Researcher: An arginine sits on a strand of our target, a bacterial HicA family toxin from a type II toxin-antitoxin system. What does an antibody Fv need to fit the surface around it?

The target is: MKAADVITSLEGAGWVEVRQAGSHKQFKHPTNPNVVTVPVHGSRDLPIGTLKSIERKSGLTLRP

The starting design is: VH: QVQLVQSGAEVKKPGASVKVSCKAFGYTFTDDFIHWVRQAPGQGLEWVGWIDPEGGDTNYAQKFQGRVTMTRDTSISTAYMELSRLRSDDTAVYYCAREDSPRLILDIWGQGTMVTVSS VL: DIQMTQSPSSVSASVGDRVTIACRASESILNFLNWYQQRPGKAPQLLIYAASTLQSGVPSRFSGSGSGTDFTLTINSLQPEDFATYYCQQDMSSPYTFGGGTKLEIK

Predicted starting complex, target first:
Amino acid sequence: MKAADVITSLEGAGWVEVRQAGSHKQFKHPTNPNVVTVPVHGSRDLPIGTLKSIERKSGLTLRP
Amino acid sequence: QVQLVQSGAEVKKPGASVKVSCKAFGYTFTDDFIHWVRQAPGQGLEWVGWIDPEGGDTNYAQKFQGRVTMTRDTSISTAYMELSRLRSDDTAVYYCAREDSPRLILDIWGQGTMVTVSS
Amino acid sequence: DIQMTQSPSSVSASVGDRVTIACRASESILNFLNWYQQRPGKAPQLLIYAASTLQSGVPSRFSGSGSGTDFTLTINSLQPEDFATYYCQQDMSSPYTFGGGTKLEIK
């Protein structure tokens, strides 16, 4: 799953990109206290460990 | 105990540069961004920018672009802010503040560094 | 840039009073709003983040409310140590702008 698709899913669920540092974008949500970080390396798929961490922190199901 | 300790007061002439240091204690320096905020005498708080100490990435308020440089030395857990082409309205107390990584909020502030610019 | 407007610029009140301080953003910032207290000669200290969450160690007489563009800091039983200037700050997008401040004077 690509970073752009993950970002689209996060934004659709109310997550807001609050900054970018280098290749990393960080997202906050008004009711979820976690901060979600998405590494953006062109069009590469995210590593499975990174995707699992994003799912855990966001509560989203991102893998089919 | 987490704390930020800043360098001492500076007196500068217009056109000079100043470099303020901010040394971190009690946490892993590279985990958390450092923000810089200034306050002119009798006035409010003004955001200057942040640095990510891990990679050295920075973000500056447009007002300071071209005059401010933020750096760090991870070997001594120290962040720096350099402001060039000083003018009298740069006279202010300059604060560093830690942004904690779990919440992205400025929870720990340095004691402040007074920079006075006068001819 | 997101502009933050505080009102009033100063307020005088007595010990035990309830004081409210307003903060308005020029566009929606959801609940990405922080409050700081600055005592004379001291660095700012975080009071409240995410509009309404008290920072650890902050007395329960402090509370925050609001979302979108309109926010309020409330002190429910004013104490002498609350003599300070209060600042709001948005942390939704860079530059992370502060309000102009509200100076609280104890009668």

Modeller: Every structure and outcome here comes from prediction, and none from measurement. Numbering runs sequentially along each chain; binder residues are marked heavy or light, and unmarked ones are the target's. That arginine, R19, starts in a salt bridge with heavy E99, while K28 pairs with light D91. Heavy F33 and heavy W50 lie against A21, and light F32 covers V16, V18, K28, H29 and P30.

Researcher: How does a mutant with heavy D52T, heavy E99D, heavy P102N and heavy L104F fare?

Modeller: Beforehand, heavy D52 grazes A21, heavy E99 pairs with R19, heavy P102 brushes P33 and V35, and heavy L104 rests on K28 and V35. The mutant ranks higher and becomes the running best. Heavy D99 keeps the salt bridge and heavy F104 adds V18, R19 and Q26, though heavy D57 loses a hydrogen bond to the G22 backbone. The broader ring may help, but the four swaps come together.

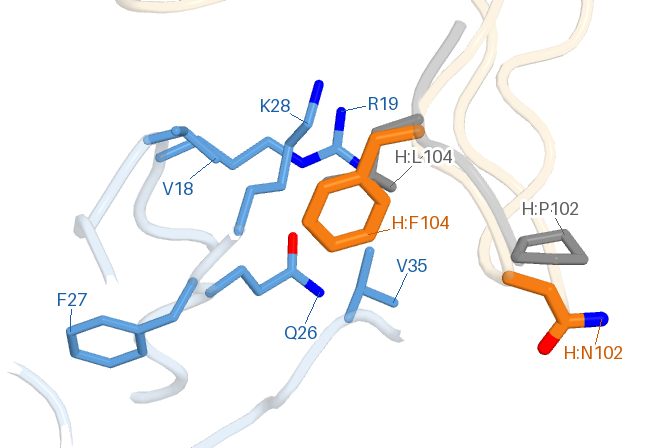
Heavy L104F and heavy P102N, old side chains gray and new ones orange, with target V18, R19, Q26, K28 and V35 in blue. Throughout, dashed lines are the polar contacts of just the one model drawn; the text counts only contacts that most of the models share.

Researcher: What about heavy W50Q with light F32Q?

Modeller: Heavy W50 lies against Q20 and A21, and light F32 covers its patch around K28. This ranks far lower, and the complex has no reliable arrangement. Flexible, polar glutamines probably cannot replace the flat aromatic surfaces.

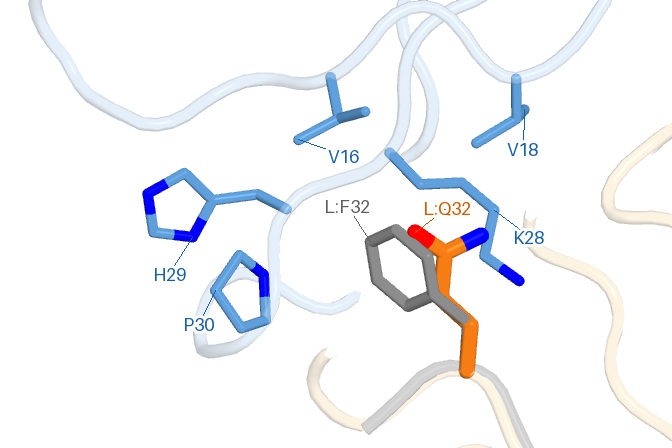
Light F32Q, overlaid on the earlier design's pose, with target V16, V18, K28, H29 and P30.

Researcher: And heavy D99E with heavy F104L?

Modeller: Heavy D99 pairs with R19, and heavy F104 spans V18, R19, Q26, K28 and V35. The rank is about level, so the running best stays. The salt bridge survives and leucine holds R19, K28 and V35, while light F32 loses P30 and light Y96 its bond to V18. Both swaps restore starting residues, so the earlier gain may owe more to heavy D52T or heavy P102N, though their faint contacts don't explain it.

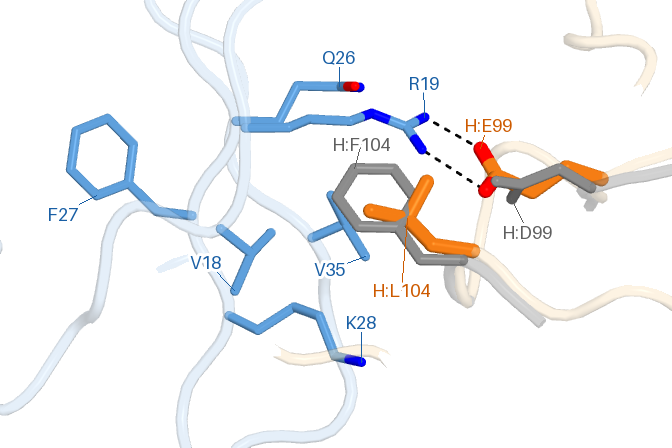
Heavy F104L and heavy D99E, with target V18, R19, Q26, K28 and V35.

Researcher: What do light N31W and light S93W do?

Modeller: Light N31 sits against P30 and hydrogen-bonds to its backbone; light S93 skims V18. The pair ranks far lower, with no dependable placement. Two tryptophans may be too bulky here, and the asparagine's bonding amide is gone.

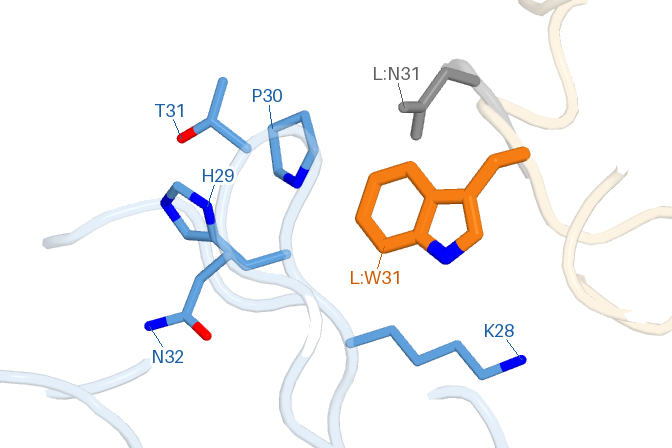
Light N31W, with target K28 through N32.

Researcher: Suppose we combine heavy N102D and heavy F104L?

Modeller: Heavy N102 brushes P33 and V35, while heavy F104 lies across the strands. That combination ranks lower. Aspartate keeps the faint contacts and leucine loses only V18. Since leucine is tolerated in the earlier mutant, suspicion falls on the aspartate, whose charge may suit these nonpolar neighbours poorly.

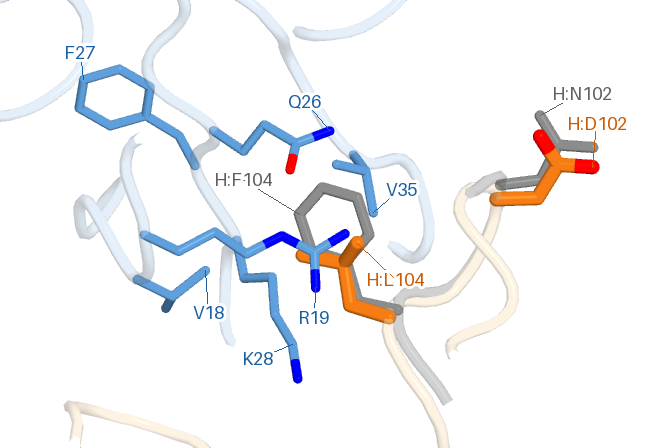
Heavy F104L and heavy N102D, with target V18, R19, Q26, K28 and V35.

Researcher: How about heavy E54K and light Y96E?

Modeller: Heavy E54 has no lasting target contact, and light Y96 hydrogen-bonds to the V18 backbone. This mutant ranks higher, and both swaps carry forward. Light E96 just reaches R19, and heavy F33 gains Q26. An acid near arginine is plausibly favourable, but its effect cannot be separated from the charge reversal at heavy 54, which still makes no steady contact.

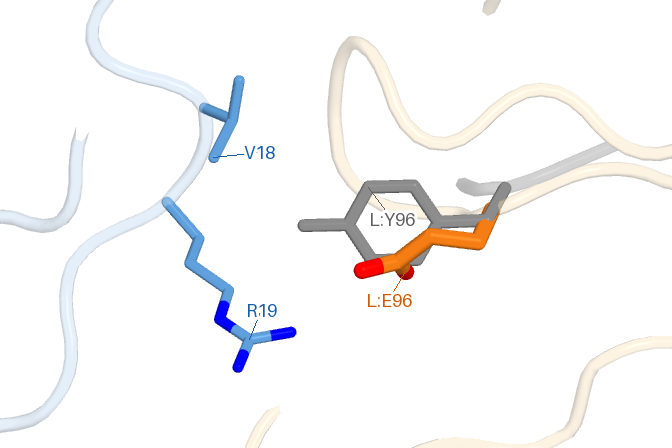
Light Y96E, with target V18 and R19.

Researcher: What happens with heavy N102V, heavy R103Q, light N31V and light S93W?

Modeller: Light N31 bonds to the P30 backbone. The others make glancing contacts: heavy N102 with P33 and V35, heavy R103 with K28 and V35, light S93 with V18. The result ranks far lower. Light V31 meets P30 without the hydrogen bond, and light W93 finds no stable partner. Heavy F104 and light F32 lose V18, and heavy F33 loses Q26. This widespread loosening may explain the drop.

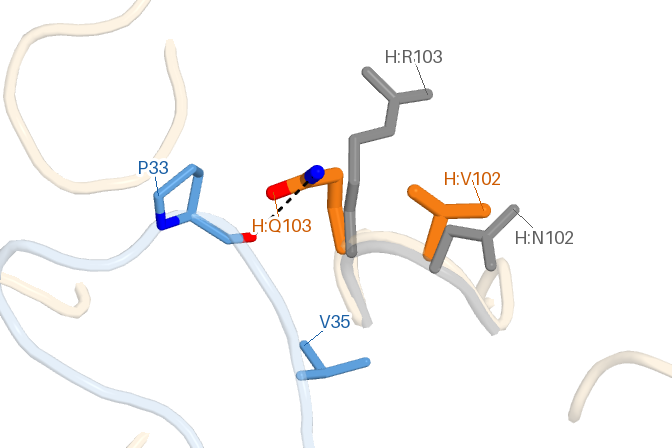
Heavy R103Q and heavy N102V, with target P33 and V35.

Researcher: And heavy W50Q, light F32M, light M92I and light S94V?

Modeller: Heavy W50 rests on A21, light F32 covers its usual patch, light M92 meets V16, and light S94 grazes V18. Together the swaps rank far lower. Heavy Q50 only skims R19, and light M32 retains just K28 and H29. New hydrogen bonds appear, from heavy N59 to Q20 and heavy F104 to K28, but apparently cannot offset losing both rings.

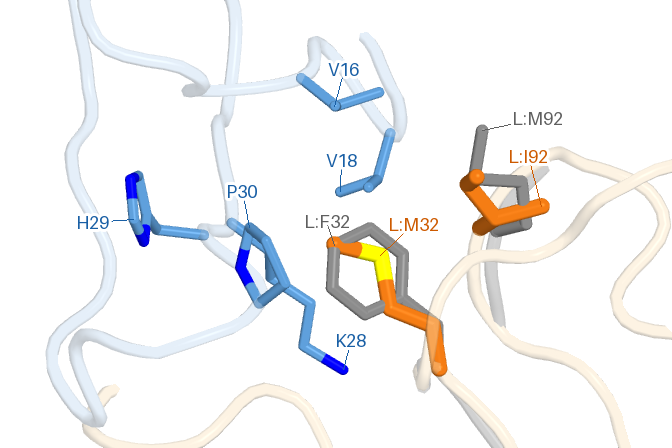
Light F32M and light M92I, with target V16, V18, K28, H29 and P30.

Researcher: Where do heavy S101F and heavy R103D land?

Modeller: Both original residues brush V35, and heavy R103 also brushes K28. The mutant ranks far lower, and its docking is uncertain. Such slight contacts don't explain that; added bulk or reversed charge might disturb the heavy CDR3 loop.

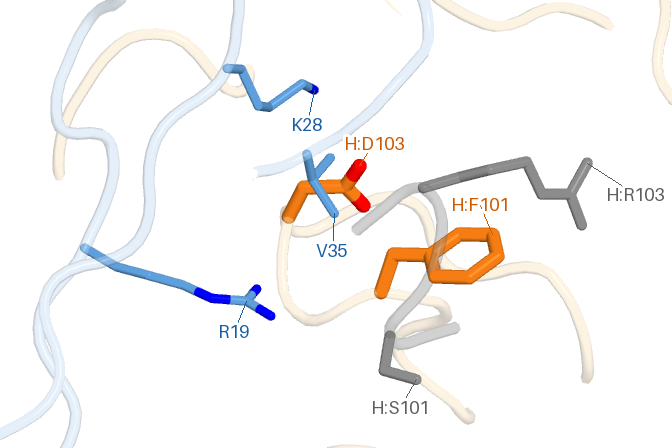
Heavy S101F and heavy R103D, overlaid on the earlier design's pose, with target R19, K28 and V35.

Researcher: What of heavy F33Y, heavy W50F, heavy D57R and heavy R103G?

Modeller: Heavy F33 touches R19, A21 and Q26; heavy W50 and heavy D57 meet A21; heavy R103 skims K28 and V35. This set ranks far lower and yields no trustworthy complex. Keeping rings at heavy 33 and heavy 50 is not enough here. Glycine could loosen the loop, or the new arginine could suit this basic site poorly.

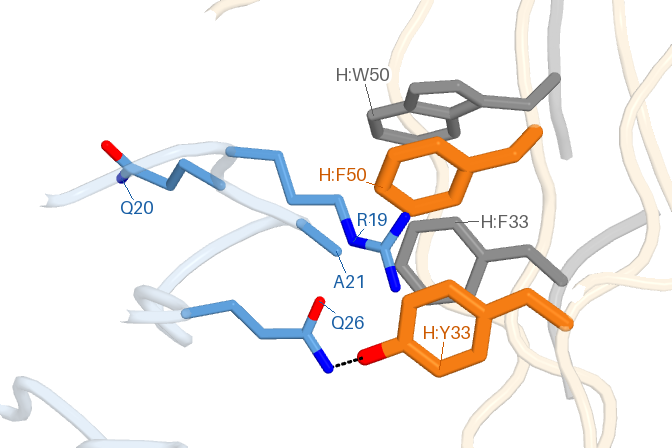
Heavy F33Y and heavy W50F, with target R19, Q20, A21 and Q26.

Researcher: Take light N31W, light F32Q, light M92L and light S93V. What follows?

Modeller: Light N31 and light F32 hold the region around P30, light M92 meets V16, and light S93 grazes V18. The mutant ranks far lower, without a settled position on the target. Replacing both neighbours that grip the P30 loop is a likely cause.

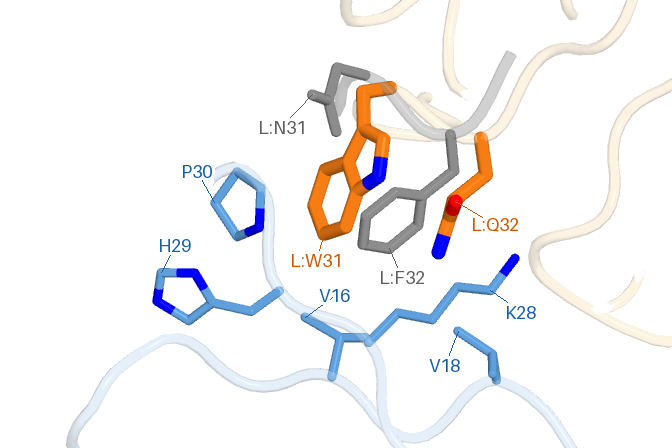
Light F32Q and light N31W, with target V16, V18, K28, H29 and P30.

Researcher: How do heavy S101I, heavy R103E, light F32S and light D91W compare?

Modeller: The two heavy residues lightly touch V35, while light F32 lies against K28 and light D91 pairs with its charge. They rank far lower, leaving the geometry unresolved. Stripping K28 of both its ring and its acid probably contributes.

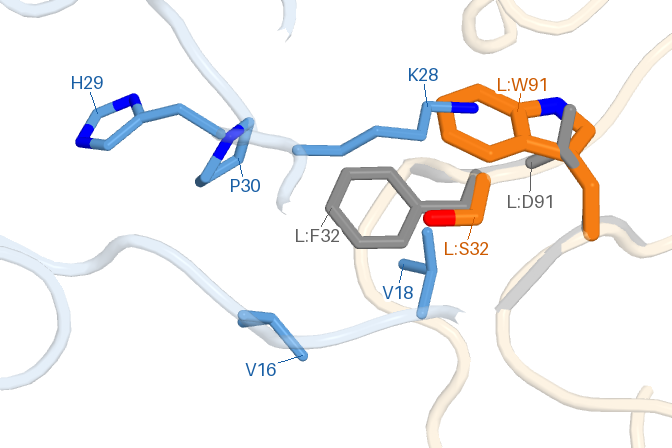
Light F32S and light D91W, overlaid on the earlier design's pose, with target V16, V18, K28, H29 and P30.

Researcher: What about heavy F33M with heavy L106I?

Modeller: Heavy F33 contacts R19, A21 and Q26, whereas heavy L106 has no consistent target partner. The pair ranks higher and becomes the running best. Heavy M33 touches only R19, and heavy I106 stays off the target. Light E96 now forms a salt bridge with R19, and heavy F104 loses V18 but gains a backbone hydrogen bond to K28. Either swap may let these polar partners settle into better positions.

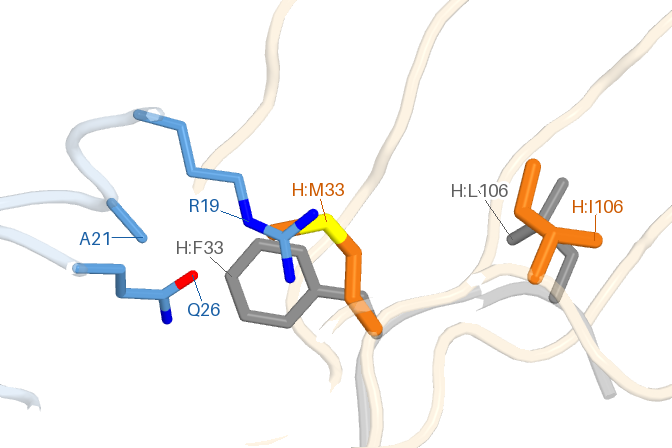
Heavy F33M and heavy L106I, with target R19, A21 and Q26.

Researcher: And heavy M33E, heavy W50I, heavy I105E and light S93L?

Modeller: Heavy M33 lies along R19 and heavy W50 against Q20 and A21; heavy I105 skims K28, and light S93 skims V18. This mutant ranks far lower and cannot be placed with confidence. Losing tryptophan while making two nonpolar positions acidic may remove too much hydrophobic surface.

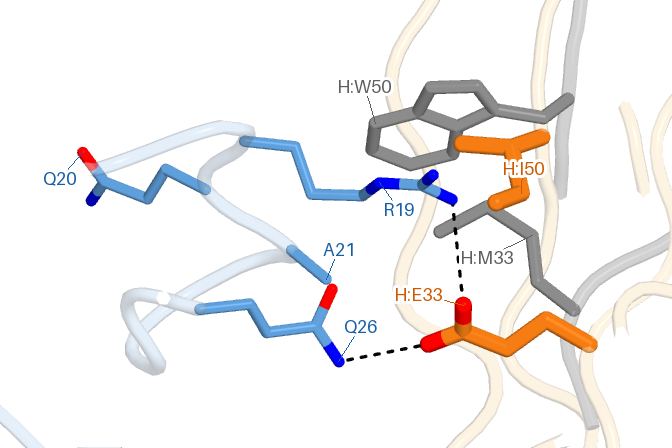
Heavy M33E and heavy W50I, with target R19, Q20, A21 and Q26.

Researcher: What does heavy W50I do alongside heavy N102Q?

Modeller: Heavy W50 covers Q20 and A21, and heavy N102 brushes P33 and V35. The outcome is a far lower rank. Heavy I50 merely grazes R19, although heavy T52 picks up A21. Glutamine keeps the asparagine's faint contacts, so the missing tryptophan is the likelier cause: isoleucine seems too small to cover that stretch.

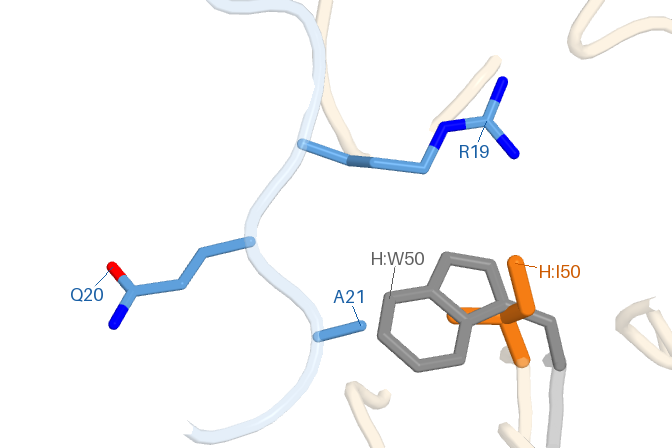
Heavy W50I, with target R19, Q20 and A21.

Researcher: How does heavy I105L with light F32I fare?

Modeller: Heavy I105 just reaches K28, while light F32 spans V16, V18, K28, H29 and P30. It ranks far lower. Heavy L105 keeps its slight contact, but light I32 retains only K28, and light L30 loses P30. Heavy R103 gains a backbone hydrogen bond to K28. The patch appears to need a ring's breadth as well as its hydrophobicity.

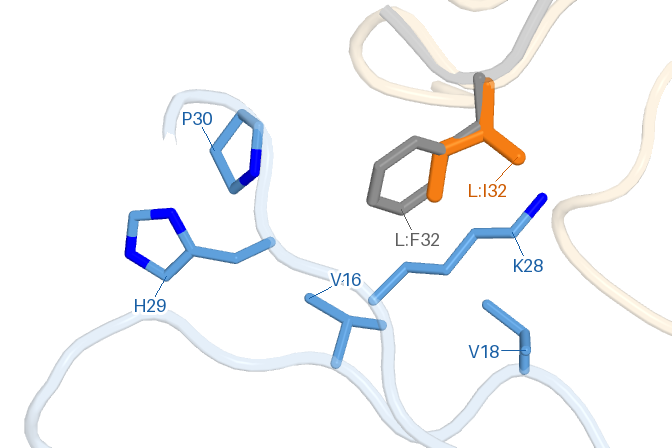
Light F32I, with target V16, V18, K28, H29 and P30.

Researcher: What comes of heavy D57L and heavy F104Y?

Modeller: Heavy D57 rests on A21, and heavy F104 contacts R19, Q26, K28 and V35. These swaps rank lower. Both new residues keep those contacts and tyrosine adds a hydrogen bond to T37, while light L30 loses P30. The contacts leave the cause unclear; burying the hydroxyl might cost more than its bond returns.

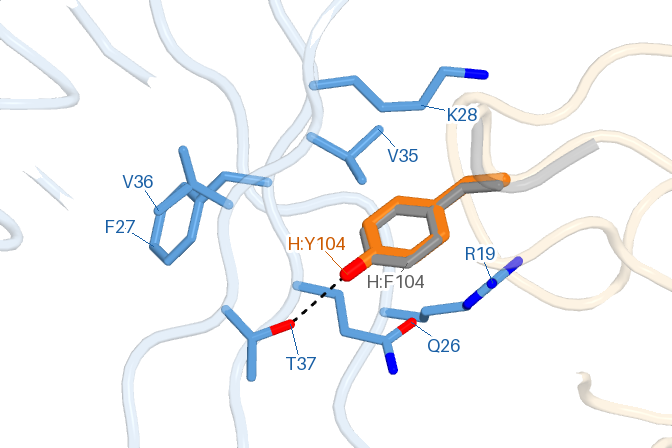
Heavy F104Y, with target R19, Q26, K28, V35 and T37.

Researcher: And heavy M33E with light L30M?

Modeller: Heavy M33 lies along R19, and light L30 against P30. The mutant ranks lower, so the running best stands. Yet heavy E33 forms a salt bridge with R19 and a hydrogen bond to Q26, and light M30 adds V16. R19 already has two acidic partners, so a third may bring repulsion and a cost for shedding water, though neither swap is isolated.

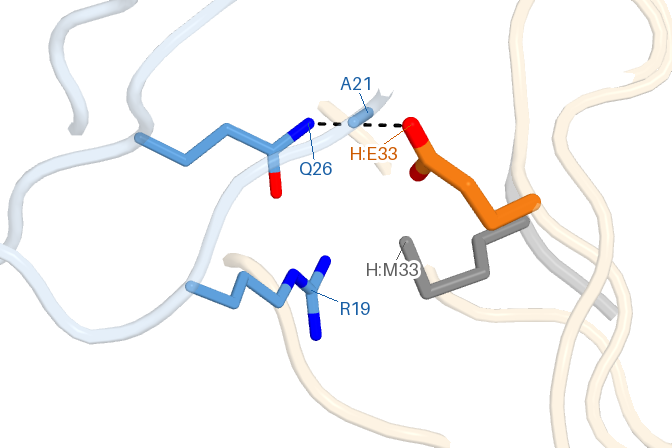
Heavy M33E, with target R19, A21 and Q26.

Researcher: Which design is best overall?

Modeller: The one carrying heavy F33M, D52T, E54K, E99D, P102N, L104F and L106I, plus light Y96E. It ranks far higher than the start, with a confidently predicted interface.

Its sequence is: VH: QVQLVQSGAEVKKPGASVKVSCKAFGYTFTDDMIHWVRQAPGQGLEWVGWITPKGGDTNYAQKFQGRVTMTRDTSISTAYMELSRLRSDDTAVYYCARDDSNRFIIDIWGQGTMVTVSS VL: DIQMTQSPSSVSASVGDRVTIACRASESILNFLNWYQQRPGKAPQLLIYAASTLQSGVPSRFSGSGSGTDFTLTINSLQPEDFATYYCQQDMSSPETFGGGTKLEIK

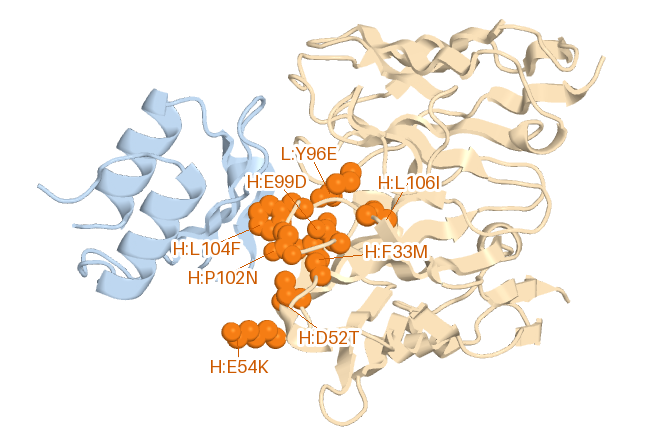
The whole final complex, target pale blue and binder pale orange, with side chains that differ from the start as orange spheres.

Researcher: So what does this target want from a binder?

Modeller: The predictions favor acids facing its two basic residues, with nonpolar side chains alongside: heavy D99 and light E96 at R19, flanked by heavy M33, and light D91 at K28. They also favor broad rings, with heavy W50 over Q20 and A21 and light F32 across V16, V18, K28, H29 and P30. Every mutant replacing either ring ranks far lower, though always with other swaps present. Heavy F104 spans R19, Q26, K28 and V35, where leucine also seems tolerable. At the edges, light N31 offers an amide to the P30 backbone, hydrophobic light L30 and light M92 cover P30 and V16, and heavy D57 meets A21.

On the evidence of combined swaps, the predictions argue against shrinking the rings at heavy 50 or light 32, replacing light N31 or heavy R103, enlarging light S93, or adding an acid at heavy 33 or heavy 102. They favor keeping the aromatic cover and charge pairs intact over simply collecting more hydrogen bonds.